# A helical minibinder against a Brachionus peptidase C51 domain

An arginine on a short helix stands out from the serine-rich site on this target, a peptidase C51 domain-containing protein from Brachionus. The starting binder has 77 residues and meets the site with three helices.

Target sequence: MKFLPILAIVLIVHYSDAGTLSCSSSSSSAASRYYCTPADNTSTSACSQCAAGVKYWCPTNPLLSTRSWKKGIKVLDNCNSIPRYTAIATFPNGGYSGHAAVFISCSGTSIQVYDQWNGKTWGSRNIWNTAGSISNNPNYFYTVIV

Starting binder: SSPRARRSFRRMEREVRRLIRRLRRAERAGSRAGRRLADALVDAIEVPLQNADHRFEGDPELQRELARLKSEHTAAM

A model of the two together, with the target as the first chain:
């Protein structure tokens, strides 16, 4: 029977794409304010976090702590293959810490995203500074696996 | 880095390490309540860490210390 090789190929392709956290396209047309789920809406400081915005726009069922986030593929090495509205984040030691955003596009060493933090409401920006801190250096960004 | 920046960083550092100790205890508890607490603590610890990343932008000494603190956080997960 020749079905097992075909089925295995289908399963491998499906598993390769499974788990990548995707985001609502509404994130790029939203009003400039902070976005967070009720779980993160305990203070302005919590709600203004970058990961709070990503959890809001890139929801999971059940809702997940960033403790569940796993490092995916490197954004700058995969500009042509990462879909618009994919969650991206930094994983300095294999676990999430630092920054998170919604991916729009990249070219050269510049990544266009939507993000927020305490001091910047949800909106577009480019992450371009290869000499910058982790939140501003495009080399530190990977897709998020859940 | 200035004395004021270093003092601010050390205050944040103490707060974060206190929360990391709570995270480690929640992880060791092994209960459903402990896991729920650990999930919440992981996200709560990121608040001061993410604020510090932006606050100490352009300070490479404090950014290196911040990177070590982030490593302590991820190791405790």
């Amino acid at each position: 029977m020749k079905f097992l090789p075909i089925l295995a190929i289908v399963l491998i392709v499906h598993y390769s794409d499974a788990g990548t956290l995707s985001c609502s396209s509404s994130s790029s047309s939203a009003a400039s304010r902070y976005y967070c789920t009720p779980a993160d809406n305990t203070s302005t400081s919590a709600c203004s976090q970058c990961a709070a915005g990503v959890k809001y726009w890139c929801p999971t069922n059940p809702l997940l702590s960033t403790r569940s986030w796993k490092k995916g593929i490197k954004v700058l090495d995969n500009c042509n293959s990462i879909p618009r509205y994919t969650a991206i984040a930094t994983f300095p030691n294999g676990g999430y810490s630092g920054h998170a955003a919604v991916f729009i596009s990249c070219s050269g060493t510049s990544i266009q995203v939507y993000d927020q933090w305490n001091g910047k409401t949800w909106g577009s920006r480019n992450i371009w500074n290869t000499a910058g801190s982790i939140s501003n250096n495009p080399n530190y960004f990977y897709t998020v696996i859940v | 880095s200035s004395p004021r920046a270093r003092r601010s960083f050390r205050r944040m550092e103490r707060e974060v390490r206190r929360l990391i100790r709570r995270l480690r205890r929640a992880e060791r508890a092994g209960s459903r309540a402990g896991r729920r607490l650990a999930d919440a603590l992981v996200d709560a610890i990121e608040v001061p860490l993410q604020n510090a990343d932006h606050r100490f932008e352009g300070d490479p000494e404090l950014q290196r210390e911040l990177a070590r603190l982030k490593s302590e956080h991820t190791a405790a997960m």

That arginine, target R67, forms salt bridges with binder E27 and D39. Binder helix 2 runs on past target Y96 and S97 toward W117 and the S133–N136 loop, while helix 3 touches target G95 and S97.

All structures and binding effects described here come from prediction, not from experiment. Each variant is compared with its parent, the best design so far.

## K70R

K70R is predicted to improve binding. The helix 3 lysine only rests against target S97, whereas arginine hydrogen-bonds to it and also packs against target P92 and I134. Its broad guanidinium group probably bridges these loops better. This variant becomes the parent.

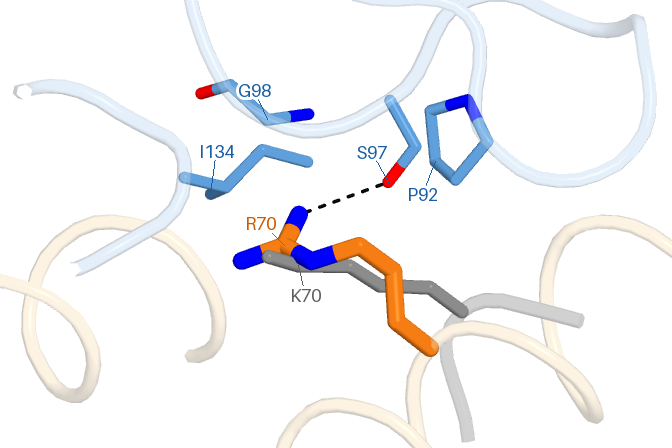
K70R beside target P92, S97 and I134, with the old side chain gray, the new one orange and target residues blue. These views use one predicted model apiece and draw its polar contacts as dashes; a bond that most other predictions lack is treated as absent in the text.

## V47A/H73K

Together, V47A/H73K are predicted to strengthen binding. Alanine keeps valine's contact with target Q49. On helix 3, histidine hardly reaches target S97, but lysine hydrogen-bonds to the backbone of target Y96. That bond is a plausible source of the gain, though this variant cannot separate the mutations. Both are carried forward.

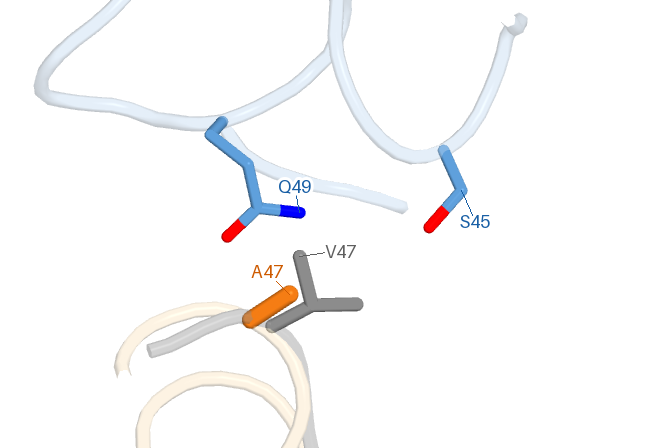
V47A with target S45 and Q49.

## E27D/E57F

E27D/E57F is predicted to impair binding severely. In the parent, binder E27 pairs with target R67 and binder E57 hydrogen-bonds to target S133. Aspartate has less reach and phenylalanine cannot make that hydrogen bond, but with no reliable model of the complex, the cause remains uncertain. The parent stays.

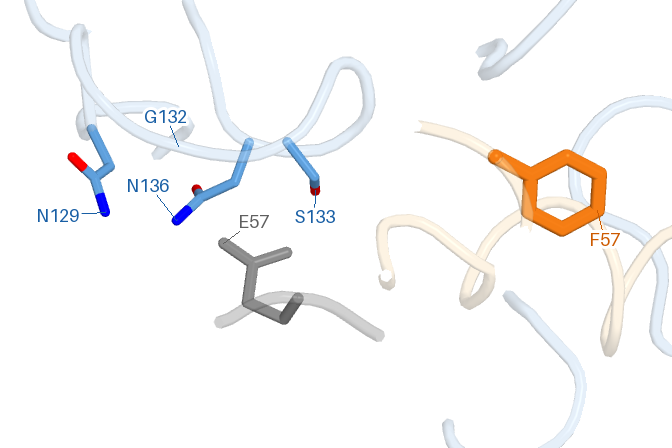
E57F, overlaid on the parent's pose, near target S133 and N136.

## A38G/S71D

A38G/S71D leaves predicted binding essentially unchanged. Glycine trades alanine's packing against target R67 for a backbone hydrogen bond, and aspartate sits against target N93, which serine only grazed. Binder R70 loses its hydrogen bond to target S97. Neither mutation is kept.

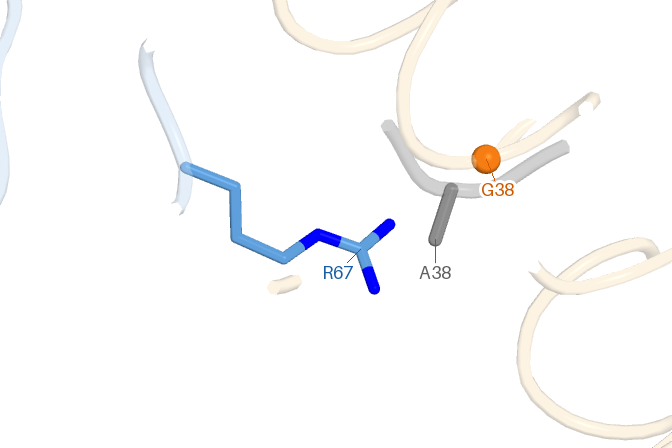
A38G beside target R67.

## H54V

H54V makes little difference to predicted binding. Valine lies against target W117, as histidine does, suggesting that this helix 2 contact needs no aromatic ring. The parent retains histidine.

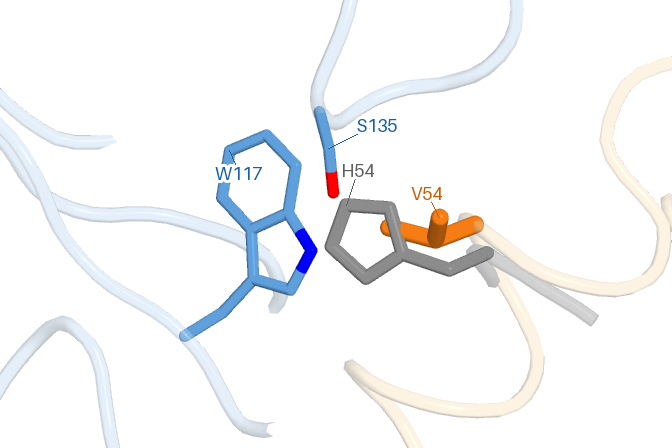
H54V with target W117 and S135.

## L49M/D53A

With L49M/D53A, predicted binding holds steady. Methionine, like leucine, scarcely contacts target S97. Alanine gives up aspartate's hydrogen bonds to target S133 and S135, so those bonds appear dispensable here, although a new contact between binder Q63 and target S133 may compensate. The parent is unchanged.

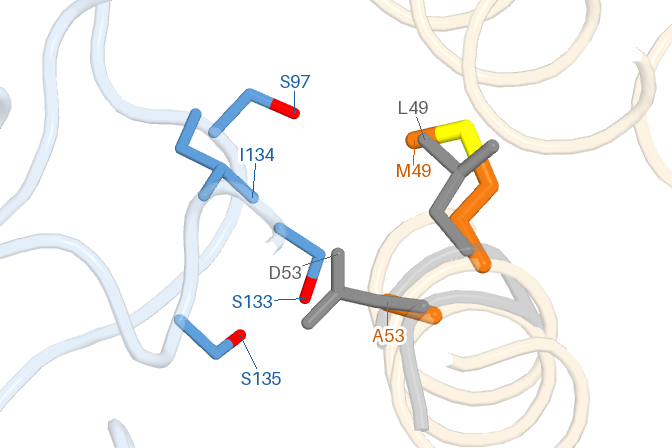
L49M/D53A near target S97, S133 and S135.

## K73A

K73A is predicted to weaken binding. Alanine cannot replace lysine's hydrogen bond to the target Y96 backbone and makes no lasting contact. Binder D39 and D43 also lose hydrogen bonds to target S65. The lysine, which stays, may help seat the whole binder.

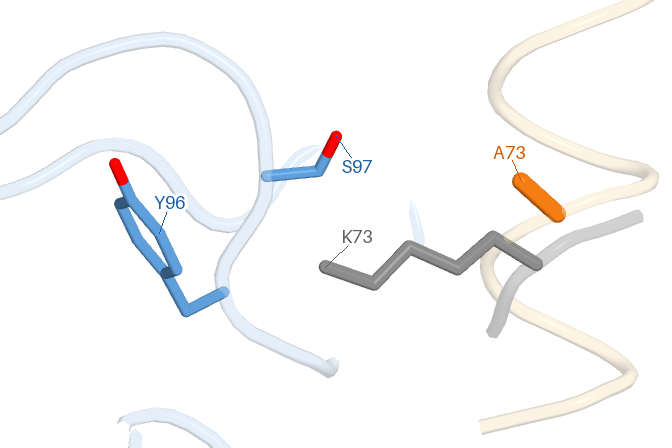
K73A beside target Y96 and S97.

## D39E/E46K

D39E/E46K is predicted to weaken binding sharply, and no dependable pose emerges. In the parent, binder D39 engages target S65 and R67, while binder E46 packs against target Y96 and S97 and hydrogen-bonds to S97 and the G98 backbone. Lengthening one acid or reversing the other's charge could disrupt these contacts. Both mutations are discarded.

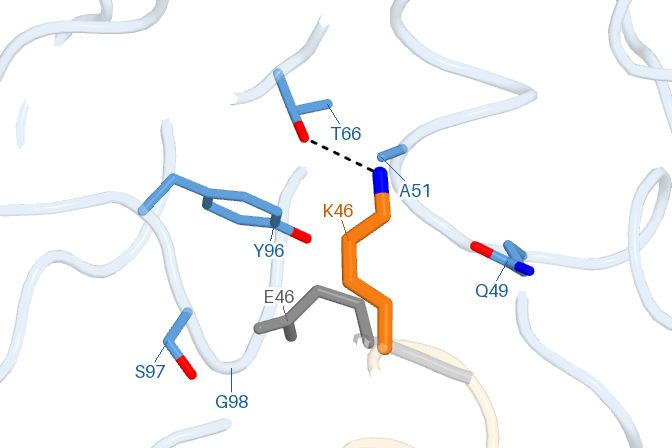
E46K among target Y96, S97 and G98.

## Q50T

Q50T has no clear effect on predicted binding. Glutamine packs against target C50 and hydrogen-bonds to target H99, while the shorter threonine bonds to the target G98 backbone. One polar contact seems able to stand in for another. Glutamine remains.

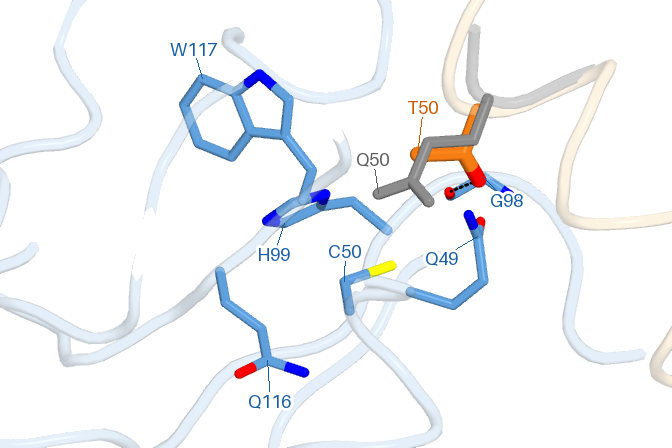
Q50T with target C50, G98 and H99.

## N51D/D53E

N51D/D53E is predicted to improve binding. Binder position 51 stays at the margin, brushing target N118. Glutamate at 53 preserves the hydrogen bonds to target S133 and S135, packs against both, and adds bonds to the backbone of target I134 and S135. Its extra methylene plausibly lets the carboxylate settle into the loop, though neither mutation is tested alone. The pair enters the parent.

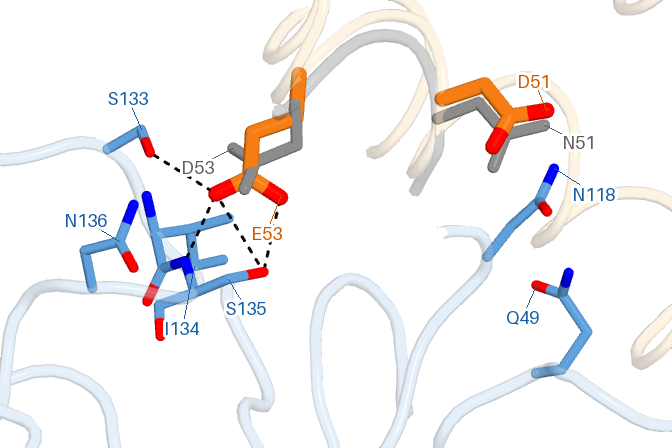
N51D/D53E near target N118 and the S133–N136 loop.

## V42T/D43Y

Predicted binding is about the same with V42T/D43Y. Threonine keeps valine's packing against target R67. Tyrosine surrenders aspartate's salt bridge to target K55 and hydrogen bonds to target S65 and T66. It instead packs against target D40, A46 and Q49 and hydrogen-bonds to the latter two, apparently an even exchange. The variant is set aside.

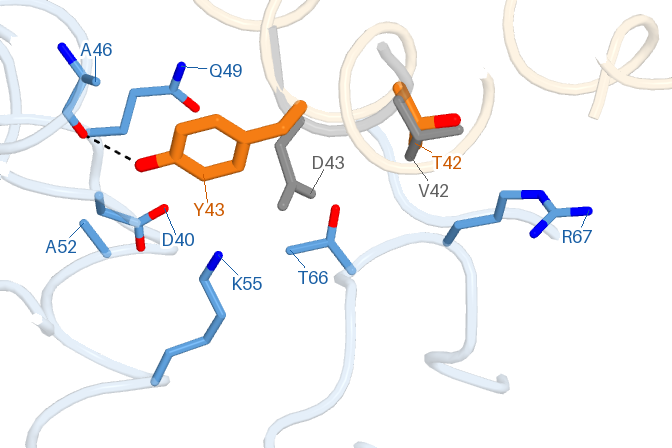
V42T/D43Y among target D40, A46, Q49, K55 and R67.

## E53D/R70E

E53D/R70E is predicted to impair binding. The shorter acid at 53 still bonds to target S133 and S135 but loses its packing and its bond to the target I134 backbone. Glutamate at 70 touches target S97 without arginine's hydrogen bond or contact with I134. Either loss could matter, and the parent stands.

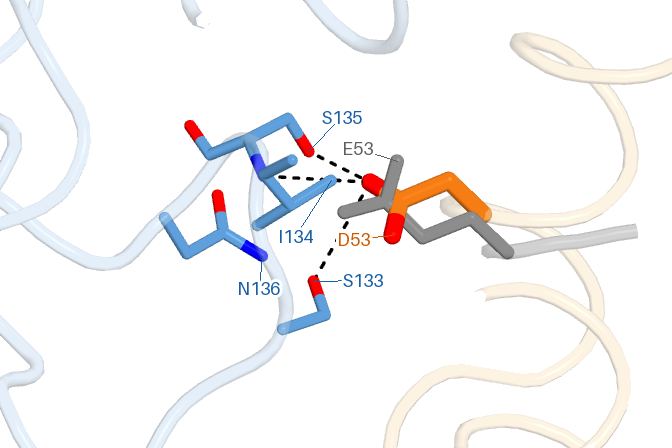
E53D beside target S133, I134 and S135.

## K73V

K73V is predicted to weaken binding. Valine loses the hydrogen bond to the target Y96 backbone, with no contact changes elsewhere. Since alanine also falls short, the position seems to need lysine's reach and amino group. Lysine is retained.

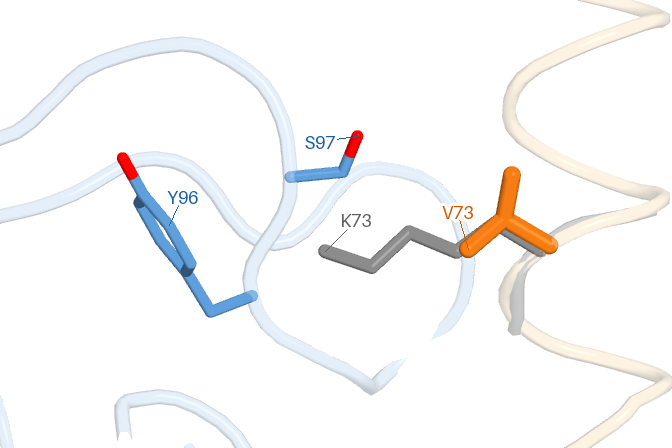
K73V next to target Y96 and S97.

## E53M/K73H

Combining E53M/K73H is predicted to impair binding. Methionine packs against target I134 and S135 but makes none of glutamate's hydrogen bonds. Histidine loses the bond to target Y96, which by analogy with alanine and valine might alone explain the decline. Neither is adopted.

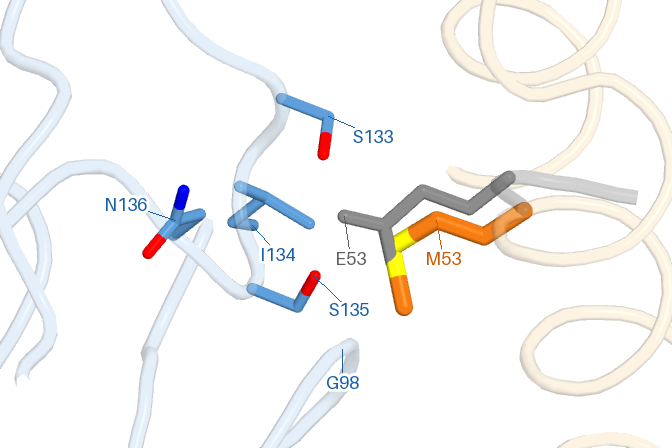
E53M against target S133, I134 and S135.

## E53H/R70L

E53H/R70L is predicted to weaken binding. Histidine bonds to target S133 and S135 but not to the loop backbone. Leucine packs against target P92, S97, G98 and I134, yet cannot hydrogen-bond to S97. The added packing seemingly fails to offset the polar losses, so the parent stays.

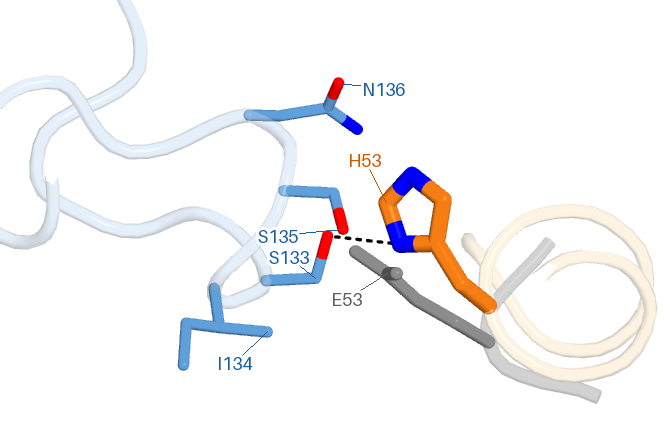
E53H with target S133, I134 and S135.

## L49S/R70P

L49S/R70P is predicted to impair binding greatly, leaving no trustworthy pose. Binder L49 has little target contact but may support the fold. Proline removes arginine's contacts with target S97 and I134 and could distort helix 3. Both explanations are tentative, and neither mutation is kept.

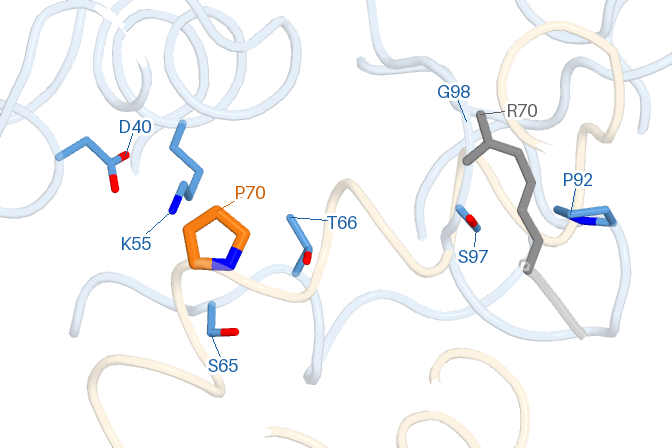
R70P, overlaid on the parent's pose, with target P92, S97 and G98.

## The resulting design

The best design carries V47A/N51D/D53E/K70R/H73K. It is predicted to bind far better than the starting binder, with a confidently modelled interface.

Final binder: SSPRARRSFRRMEREVRRLIRRLRRAERAGSRAGRRLADALVDAIEAPLQDAEHRFEGDPELQRELARLRSEKTAAM

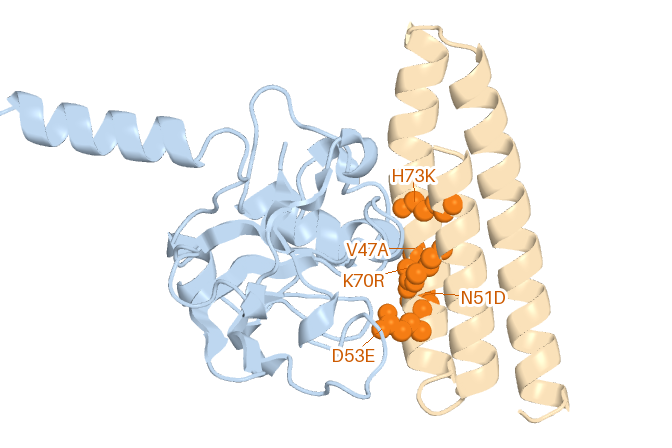
The final complex, with the target pale blue, the binder pale orange and side chains that differ from the start as orange spheres.

## What the target wants

The predictions favor long, charged side chains that reach the target's loops. The clearest cases, each supported by single mutations, are binder R70 against target S97 and I134, and binder K73 at the target Y96 backbone. Glutamate at binder 53 appears to suit the target S133–S135 loop, though it is tested only alongside other changes.

The favored designs also keep binder E27 and D39 paired with target R67, and binder E46 at target S97 and G98. Binder positions 38, 42, 43, 50 and 54 accept the alternatives tried without predicted gain.

The models argue against small or nonpolar residues at binder 73. On evidence from paired mutations only, they also discourage replacing R70, altering the acids at 27, 39 and 46, or putting phenylalanine at 57.